User: The target is a STAS/SEC14 domain-containing protein from Hymenobacter.

Target sequence: MIDNTIPDLSVQHDEALSLLRVEWASGEDIRTFRKSAEQLLELARRLEVRHMLLDMNSFPDISVYDQVWLGINWMPGLVKLPLERVVLAINRRRVHNQLAIDSLIAMSRPFIKFDIQYFLTATPGLHWLCDFSDRLPALLAEWRAVYGPELPDTSHLLSEPEALYLPGL

Starting binder: MRTLEFSELDENIILFGPNFVQKDGKYYVYEDGKFVEVSKEEFAKRLKEFLRKNPFKSAEDAFRYYRKFSKFKEKR

Modelled complex:
Amino acid sequence: MIDNTIPDLSVQHDEALSLLRVEWASGEDIRTFRKSAEQLLELARRLEVRHMLLDMNSFPDISVYDQVWLGINWMPGLVKLPLERVVLAINRRRVHNQLAIDSLIAMSRPFIKFDIQYFLTATPGLHWLCDFSDRLPALLAEWRAVYGPELPDTSHLLSEPEALYLPGL
Amino acid sequence: MRTLEFSELDENIILFGPNFVQKDGKYYVYEDGKFVEVSKEEFAKRLKEFLRKNPFKSAEDAFRYYRKFSKFKEKR
């Protein structure tokens, strides 16, 4: 089911899978980011979400001020949710947000009781998150019908100097 | 047994990891130099076992692993 209660966010909930799928929907306009982040925690708490996907690919680079705010005010709420698995969908081109997210997770690691995994896009993340449930095709179609097709991940098409970084592979 | 050719590793694939690819509703795992079709159930089992044995400690750690896929593309 699509949840429209938080304007900055594209949100899908599935009760049977205890799933919340979230993507930033306000482009570069982050003026209400902190309010929306708080609303997301309350929504996830009320719905007793166990499986959460945070698609970070549409979110602007996180300011240092918002990163500090997330660490102090948001992460304590997140770690108290009855989460079992969390997916962070973020492609390798988003280096700034990767570093910000990694810092927040590292600072909170002693309190995190859920499994965290990283995927480049939401679709493979949802499959892992929900054990390849037969419900996923319908949920993916619902999301696509409301928010449009997922942007393809082209990061796997980029050339990398892999030999310079990991010789012998 | 069906395989996915390296020339078929285009923008229309869904990358679950460098060794784990979906294309056209079919699931492929990298084995012995090629991507071999497996069932959805076997794909899920192998992916979960891999991630259990190789938990990524950071996004950077995960992306070092994903760079391996670019090497497969270079074999075209």

Expert: Every structure and every change in binding described here is a prediction, not a measurement.

User: In round one, is the binder mutation F69H predicted to weaken or strengthen binding?

Expert: Neither; it holds steady. F69, in the binder's second helix, rests against target H156. Histidine keeps no consistent contact, while the binder shifts and gains a backbone hydrogen bond from its E60 to target D102. The starting design remains the incumbent, the best so far.

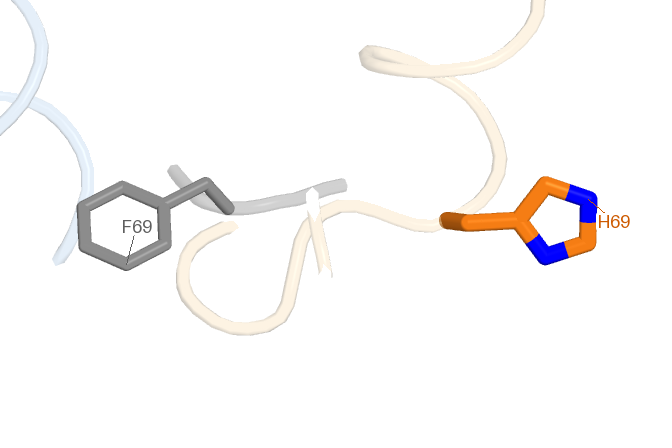
F69H, with the old binder overlaid on the new pose, the old side chain gray and the new orange; target residues, blue in other close-ups, are too distant to appear. Each close-up shows one of several predicted models, with close polar atoms joined by dashes; the text counts only contacts that most of the models share.

User: Does L51A tend to improve or spoil predicted binding?

Expert: It spoils it badly. L51, in the first helix, packs against target Q117 and W128. With alanine, no reliable pose emerges, probably because a methyl group cannot fill that space. Leucine stays.

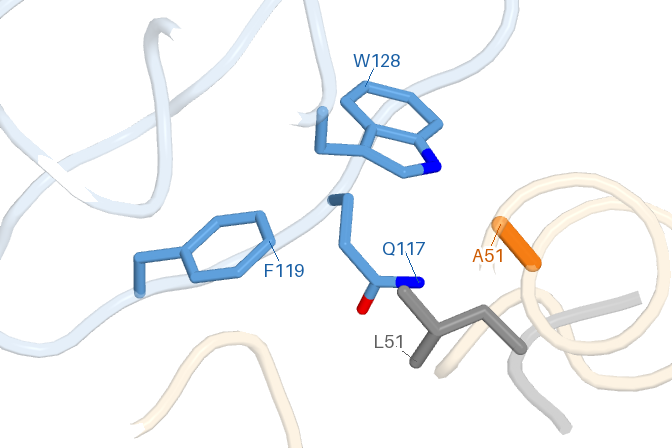
L51A beside target Q117, F119 and W128.

User: Rate I13Q: helps, hurts or neutral?

Expert: It hurts, as modelled. Loop residue I13 lies against target H156, and glutamine leaves the placement uncertain. A nonpolar side chain may suit that ring better, so isoleucine stays.

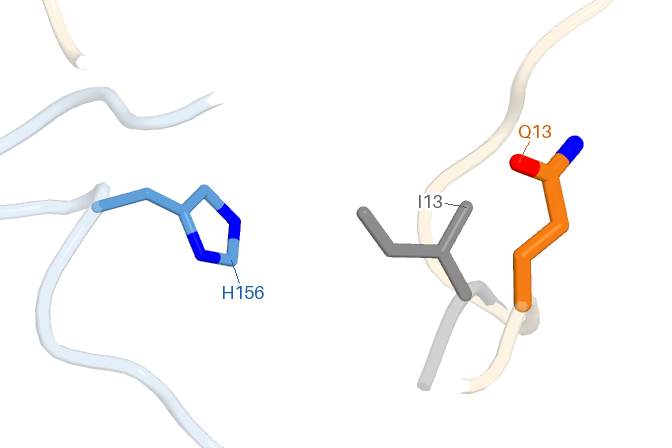
I13Q beside target H156.

User: Should A44L be avoided?

Expert: Yes, predicted binding drops sharply. A44, in the first helix, sits against target F132. The leucine variant has no trustworthy pose, which suggests too little room for a larger side chain. It is discarded.

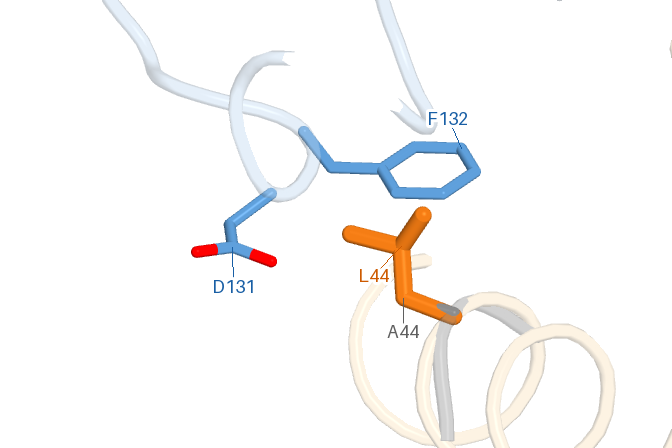
A44L overlaid on the earlier design's pose, with target D131 and F132.

User: Does Y27F make this a weaker binder?

Expert: No, computed binding is about unchanged. Y27, on the fourth strand, packs against target F132, whereas phenylalanine only grazes it. The hydroxyl seems dispensable, but removing it gains nothing, and the incumbent stands.

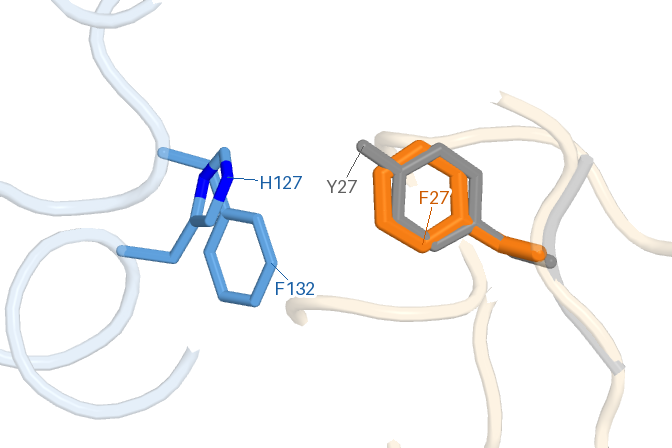
Y27F with target H127 and F132.

User: Does L47V weaken or strengthen binding?

Expert: Neither, by prediction. Both leucine and the shorter valine reach target F132 from the first helix, although binder Y27 loses its contact with that ring. The mutation is not kept.

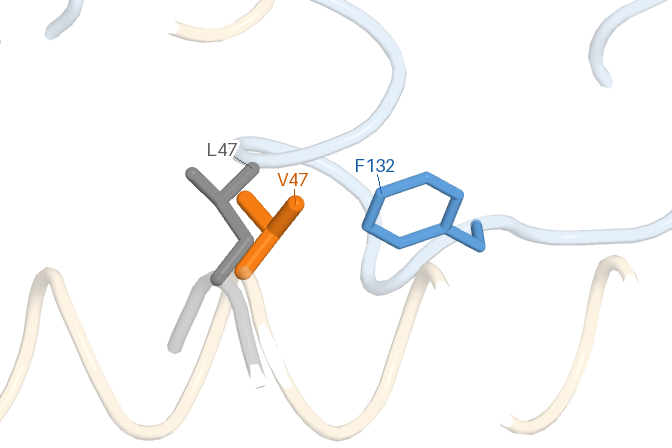
L47V beside target F132.

User: Is S58V likely to improve or spoil binding?

Expert: It is predicted to spoil it. S58, in the loop before the second helix, touches target D102, and valine gives no dependable pose. A branched, oily group may be a poor neighbor for that carboxylate. Serine stays.

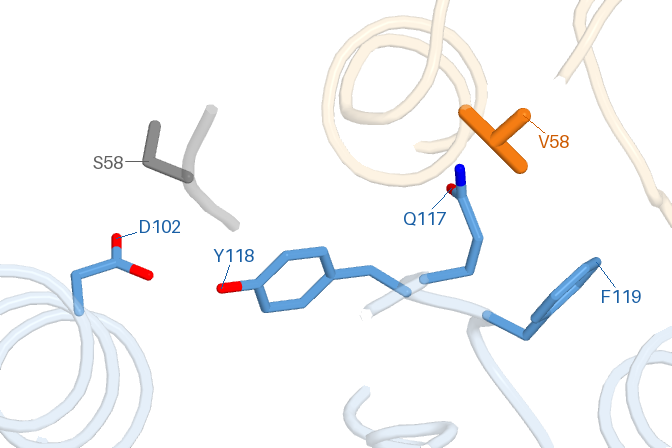
S58V overlaid on the earlier design's pose, with target D102, Q117, Y118 and F119.

User: How does E11M rate: helpful, harmful or neutral?

Expert: Harmful to computed binding, so it is dropped. Loop residue E11 only brushes target H156 and L157, yet methionine makes the pose uncertain. Such faint contacts don't explain the loss.

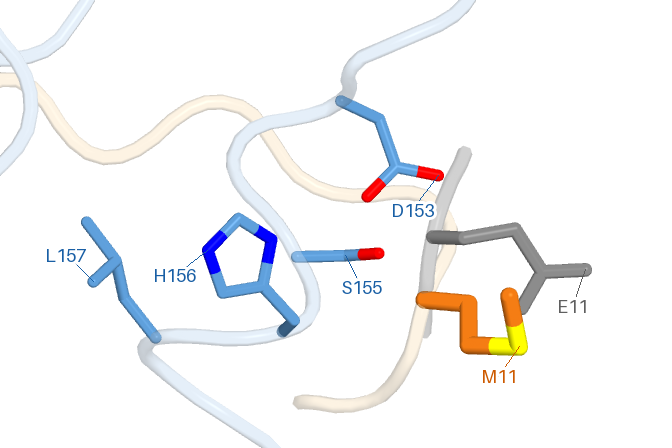
E11M with target D153, S155, H156 and L157.

User: Is Y27W one to avoid?

Expert: No, it boosts predicted binding and becomes the incumbent. Tyrosine packs against target F132 alone, while tryptophan spans both F132 and H127. Its broader ring is the likely reason, since phenylalanine offers no gain. The pose also shifts and adds the backbone hydrogen bond from binder E60 to target D102, though that bond appears with F69H too, without a net benefit.

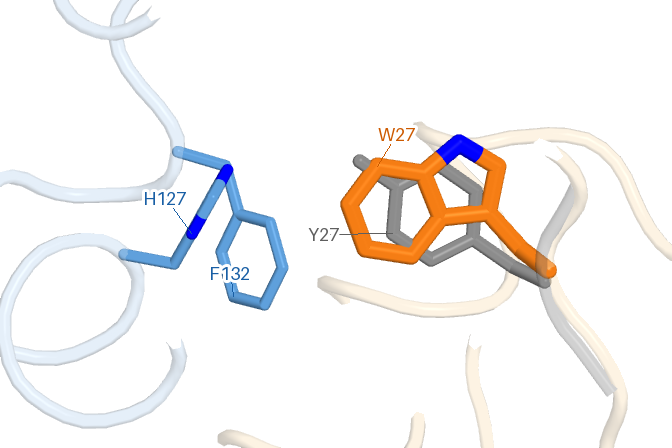
Y27W with target H127 and F132.

User: Does R64E weaken this new incumbent?

Expert: Yes, it is predicted to bind more weakly. Neither arginine nor glutamate at this second-helix position holds a lasting contact with the target, so contacts leave the cost of the charge reversal unexplained. Arginine stays.

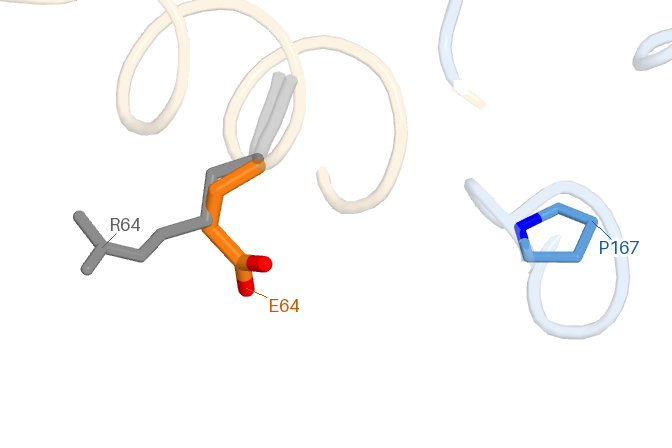
R64E with target P167.

User: Does F63D weaken or strengthen binding?

Expert: Neither; the prediction is level. In the incumbent's second helix, F63 packs against target I90, N91, R92, Q98 and L120. Aspartate keeps only R92, now with a salt bridge. The binder shifts, and its K57 and E60 lose backbone hydrogen bonds to target R109 and D102. The charge pair may offset those losses, but the mutation is not adopted.

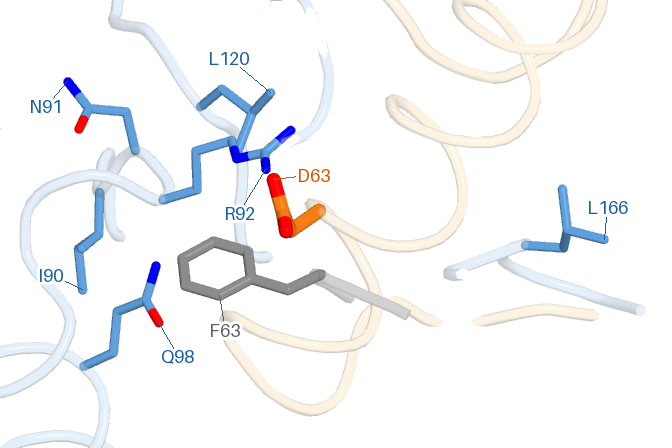
F63D with target I90, N91, R92, Q98, L120 and L166.

User: Does L51Y tend to improve or spoil binding?

Expert: It seems to do neither in the predictions. Tyrosine keeps leucine's contacts with target Q117 and W128 and adds F119. As the pose moves, however, binder K40 loses its hydrogen bond to the backbone of target F132, and binder F63 leaves target L120. Given the alanine result, this position appears to need bulk, though more than leucine adds nothing. The incumbent stands.

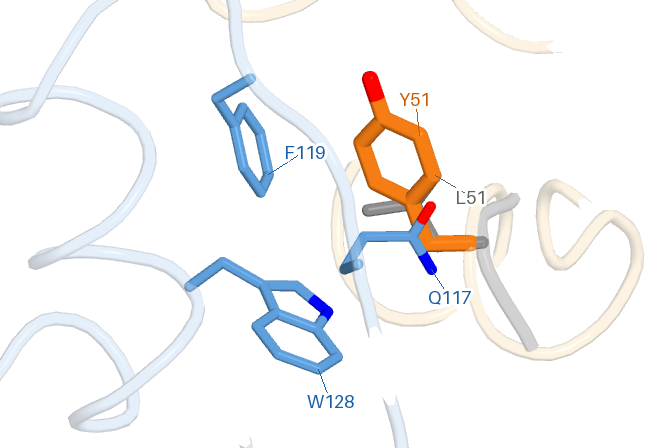
L51Y with target Q117, F119 and W128.

User: Rate L47F: helps, hurts or neutral?

Expert: It helps predicted binding and joins Y27W in the incumbent. Leucine touches only target F132, but phenylalanine also reaches F119 and W128, plausibly filling an aromatic pocket that leucine and valine leave open.

In the shifted pose, binder F56 packs against target F119, and its backbone hydrogen-bonds to Q117 and to the backbone of Y118 on the same target strand. In exchange, binder K40 stops packing on target F132, and binder K57 and A59 lose backbone hydrogen bonds to target R109 and D102.

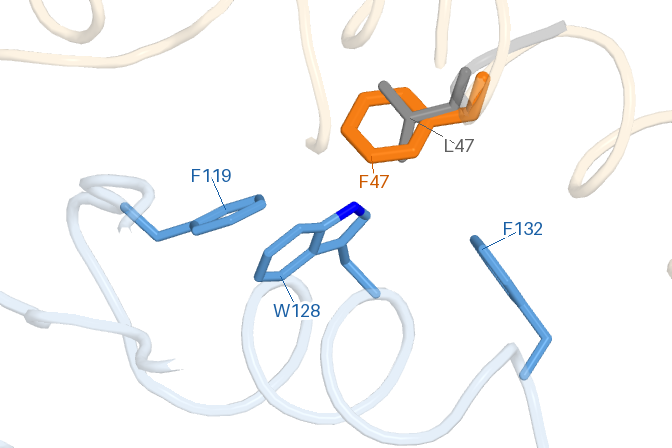
L47F with target F119, W128 and F132.

User: Should F63N be avoided?

Expert: No, modelled binding improves, and the incumbent takes it on. Phenylalanine here lies against target N91, R92, Q98 and L120, a mostly polar patch. Asparagine keeps R92 and hydrogen-bonds to Q98. The pose adjusts, restoring the K57 and A59 backbone bonds and bringing binder Y66 against target R92.

A small neutral amide may fit this patch better than a ring. Aspartate only breaks even, but that comparison lacks L47F, so charge may not be the whole difference.

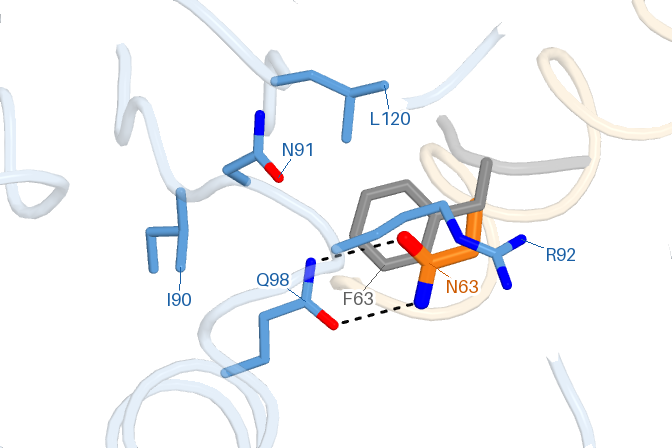
F63N with target I90, N91, R92, Q98 and L120.

User: Does N12D make this a weaker binder?

Expert: No, expected binding is much the same. Neither residue at this loop position engages the target consistently, which may be why the added charge matters little. It is not carried forward.

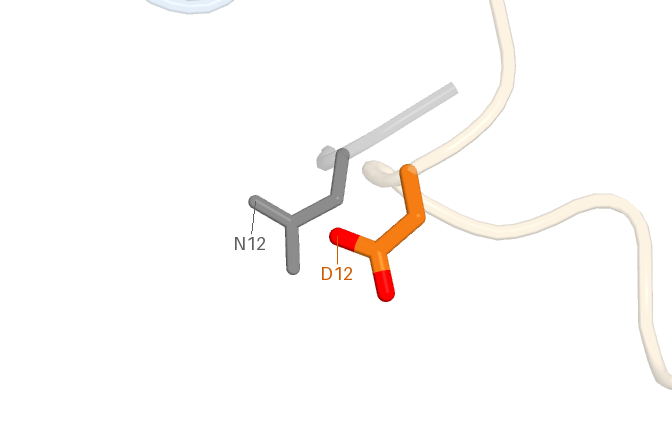
N12D, with no target residue near enough to draw.

User: Does A44G weaken or strengthen binding?

Expert: Neither, as computed. Glycine gives up most of alanine's contact with target F132, while binder L51 picks up target F119. Set beside A44L, this suggests that the position tolerates shrinking better than growing. Alanine stays.

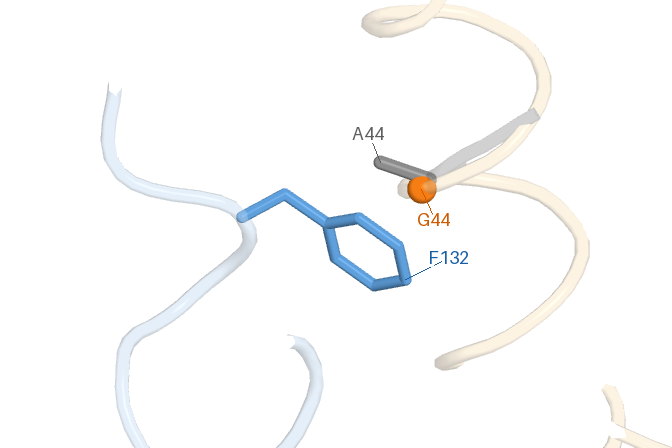
A44G beside target F132.

User: Is A59Y expected to improve or spoil binding?

Expert: It spoils predicted binding. A59, in the second helix, packs against target Q98 and Y118, with a backbone hydrogen bond to D102. Tyrosine keeps all that, reaches R92 and L120, and hydrogen-bonds to Q98. But the pose shifts, and binder N63 loses its own bond to Q98. The large ring may be displacing a better arrangement despite its extra contacts, and alanine stays.

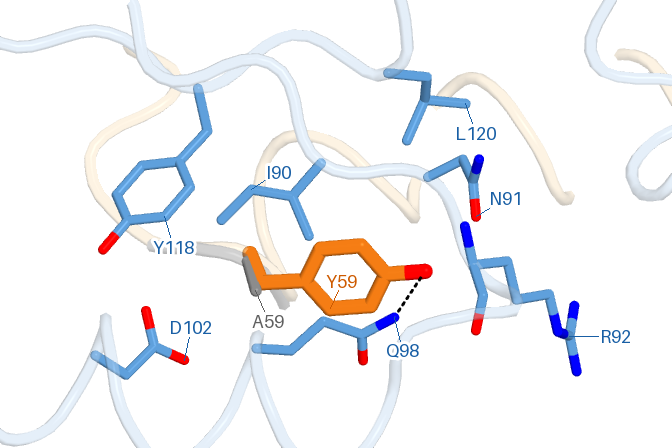
A59Y with target I90, N91, R92, Q98, D102, Y118 and L120.

User: Which design is best overall?

Expert: The incumbent carrying Y27W, L47F and F63N. It is predicted to bind far better than the starting design, with a confidently modelled interface.

Final binder: MRTLEFSELDENIILFGPNFVQKDGKWYVYEDGKFVEVSKEEFAKRFKEFLRKNPFKSAEDANRYYRKFSKFKEKR

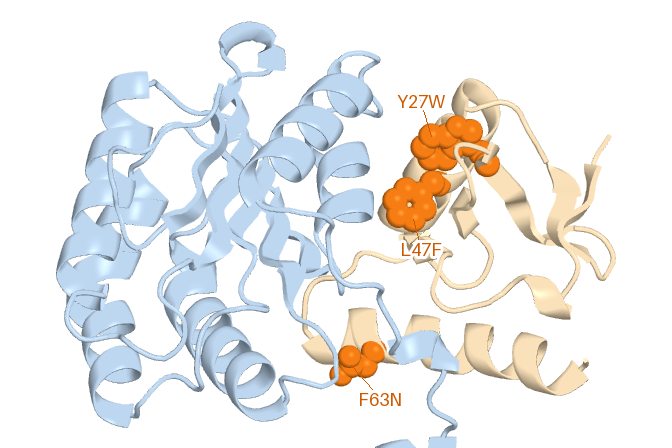
The final complex, with the target pale blue, the binder pale orange and the side chains that differ from the start as orange spheres.

User: What does this target want from a binder?

Expert: The predictions favor large aromatic side chains around the target's own aromatic cluster: tryptophan at binder position 27 against H127 and F132, and phenylalanine at 47 against F119, W128 and F132. Position 51 does best with some bulk, leucine or tyrosine, and position 44 with something as small as alanine or glycine.

At the polar patch around target R92 and Q98, they favor asparagine at 63 and a small alanine at 59. Near target H156, isoleucine at 13 is preferred to glutamine.

The final model also relies on contacts whose positions are never mutated here. Binder I14, F16 and F43 pack along the target surface from T123 to F132, binder K40 and K48 form salt bridges with target D134 and D131, and the binder's F56 backbone pairs with target Y118.

The predictions argue most strongly against hollowing out position 51 or crowding 44. They also disfavor tyrosine at 59, valine at 58, methionine at 11 and glutamate at 64, the last two for reasons the contacts don't reveal.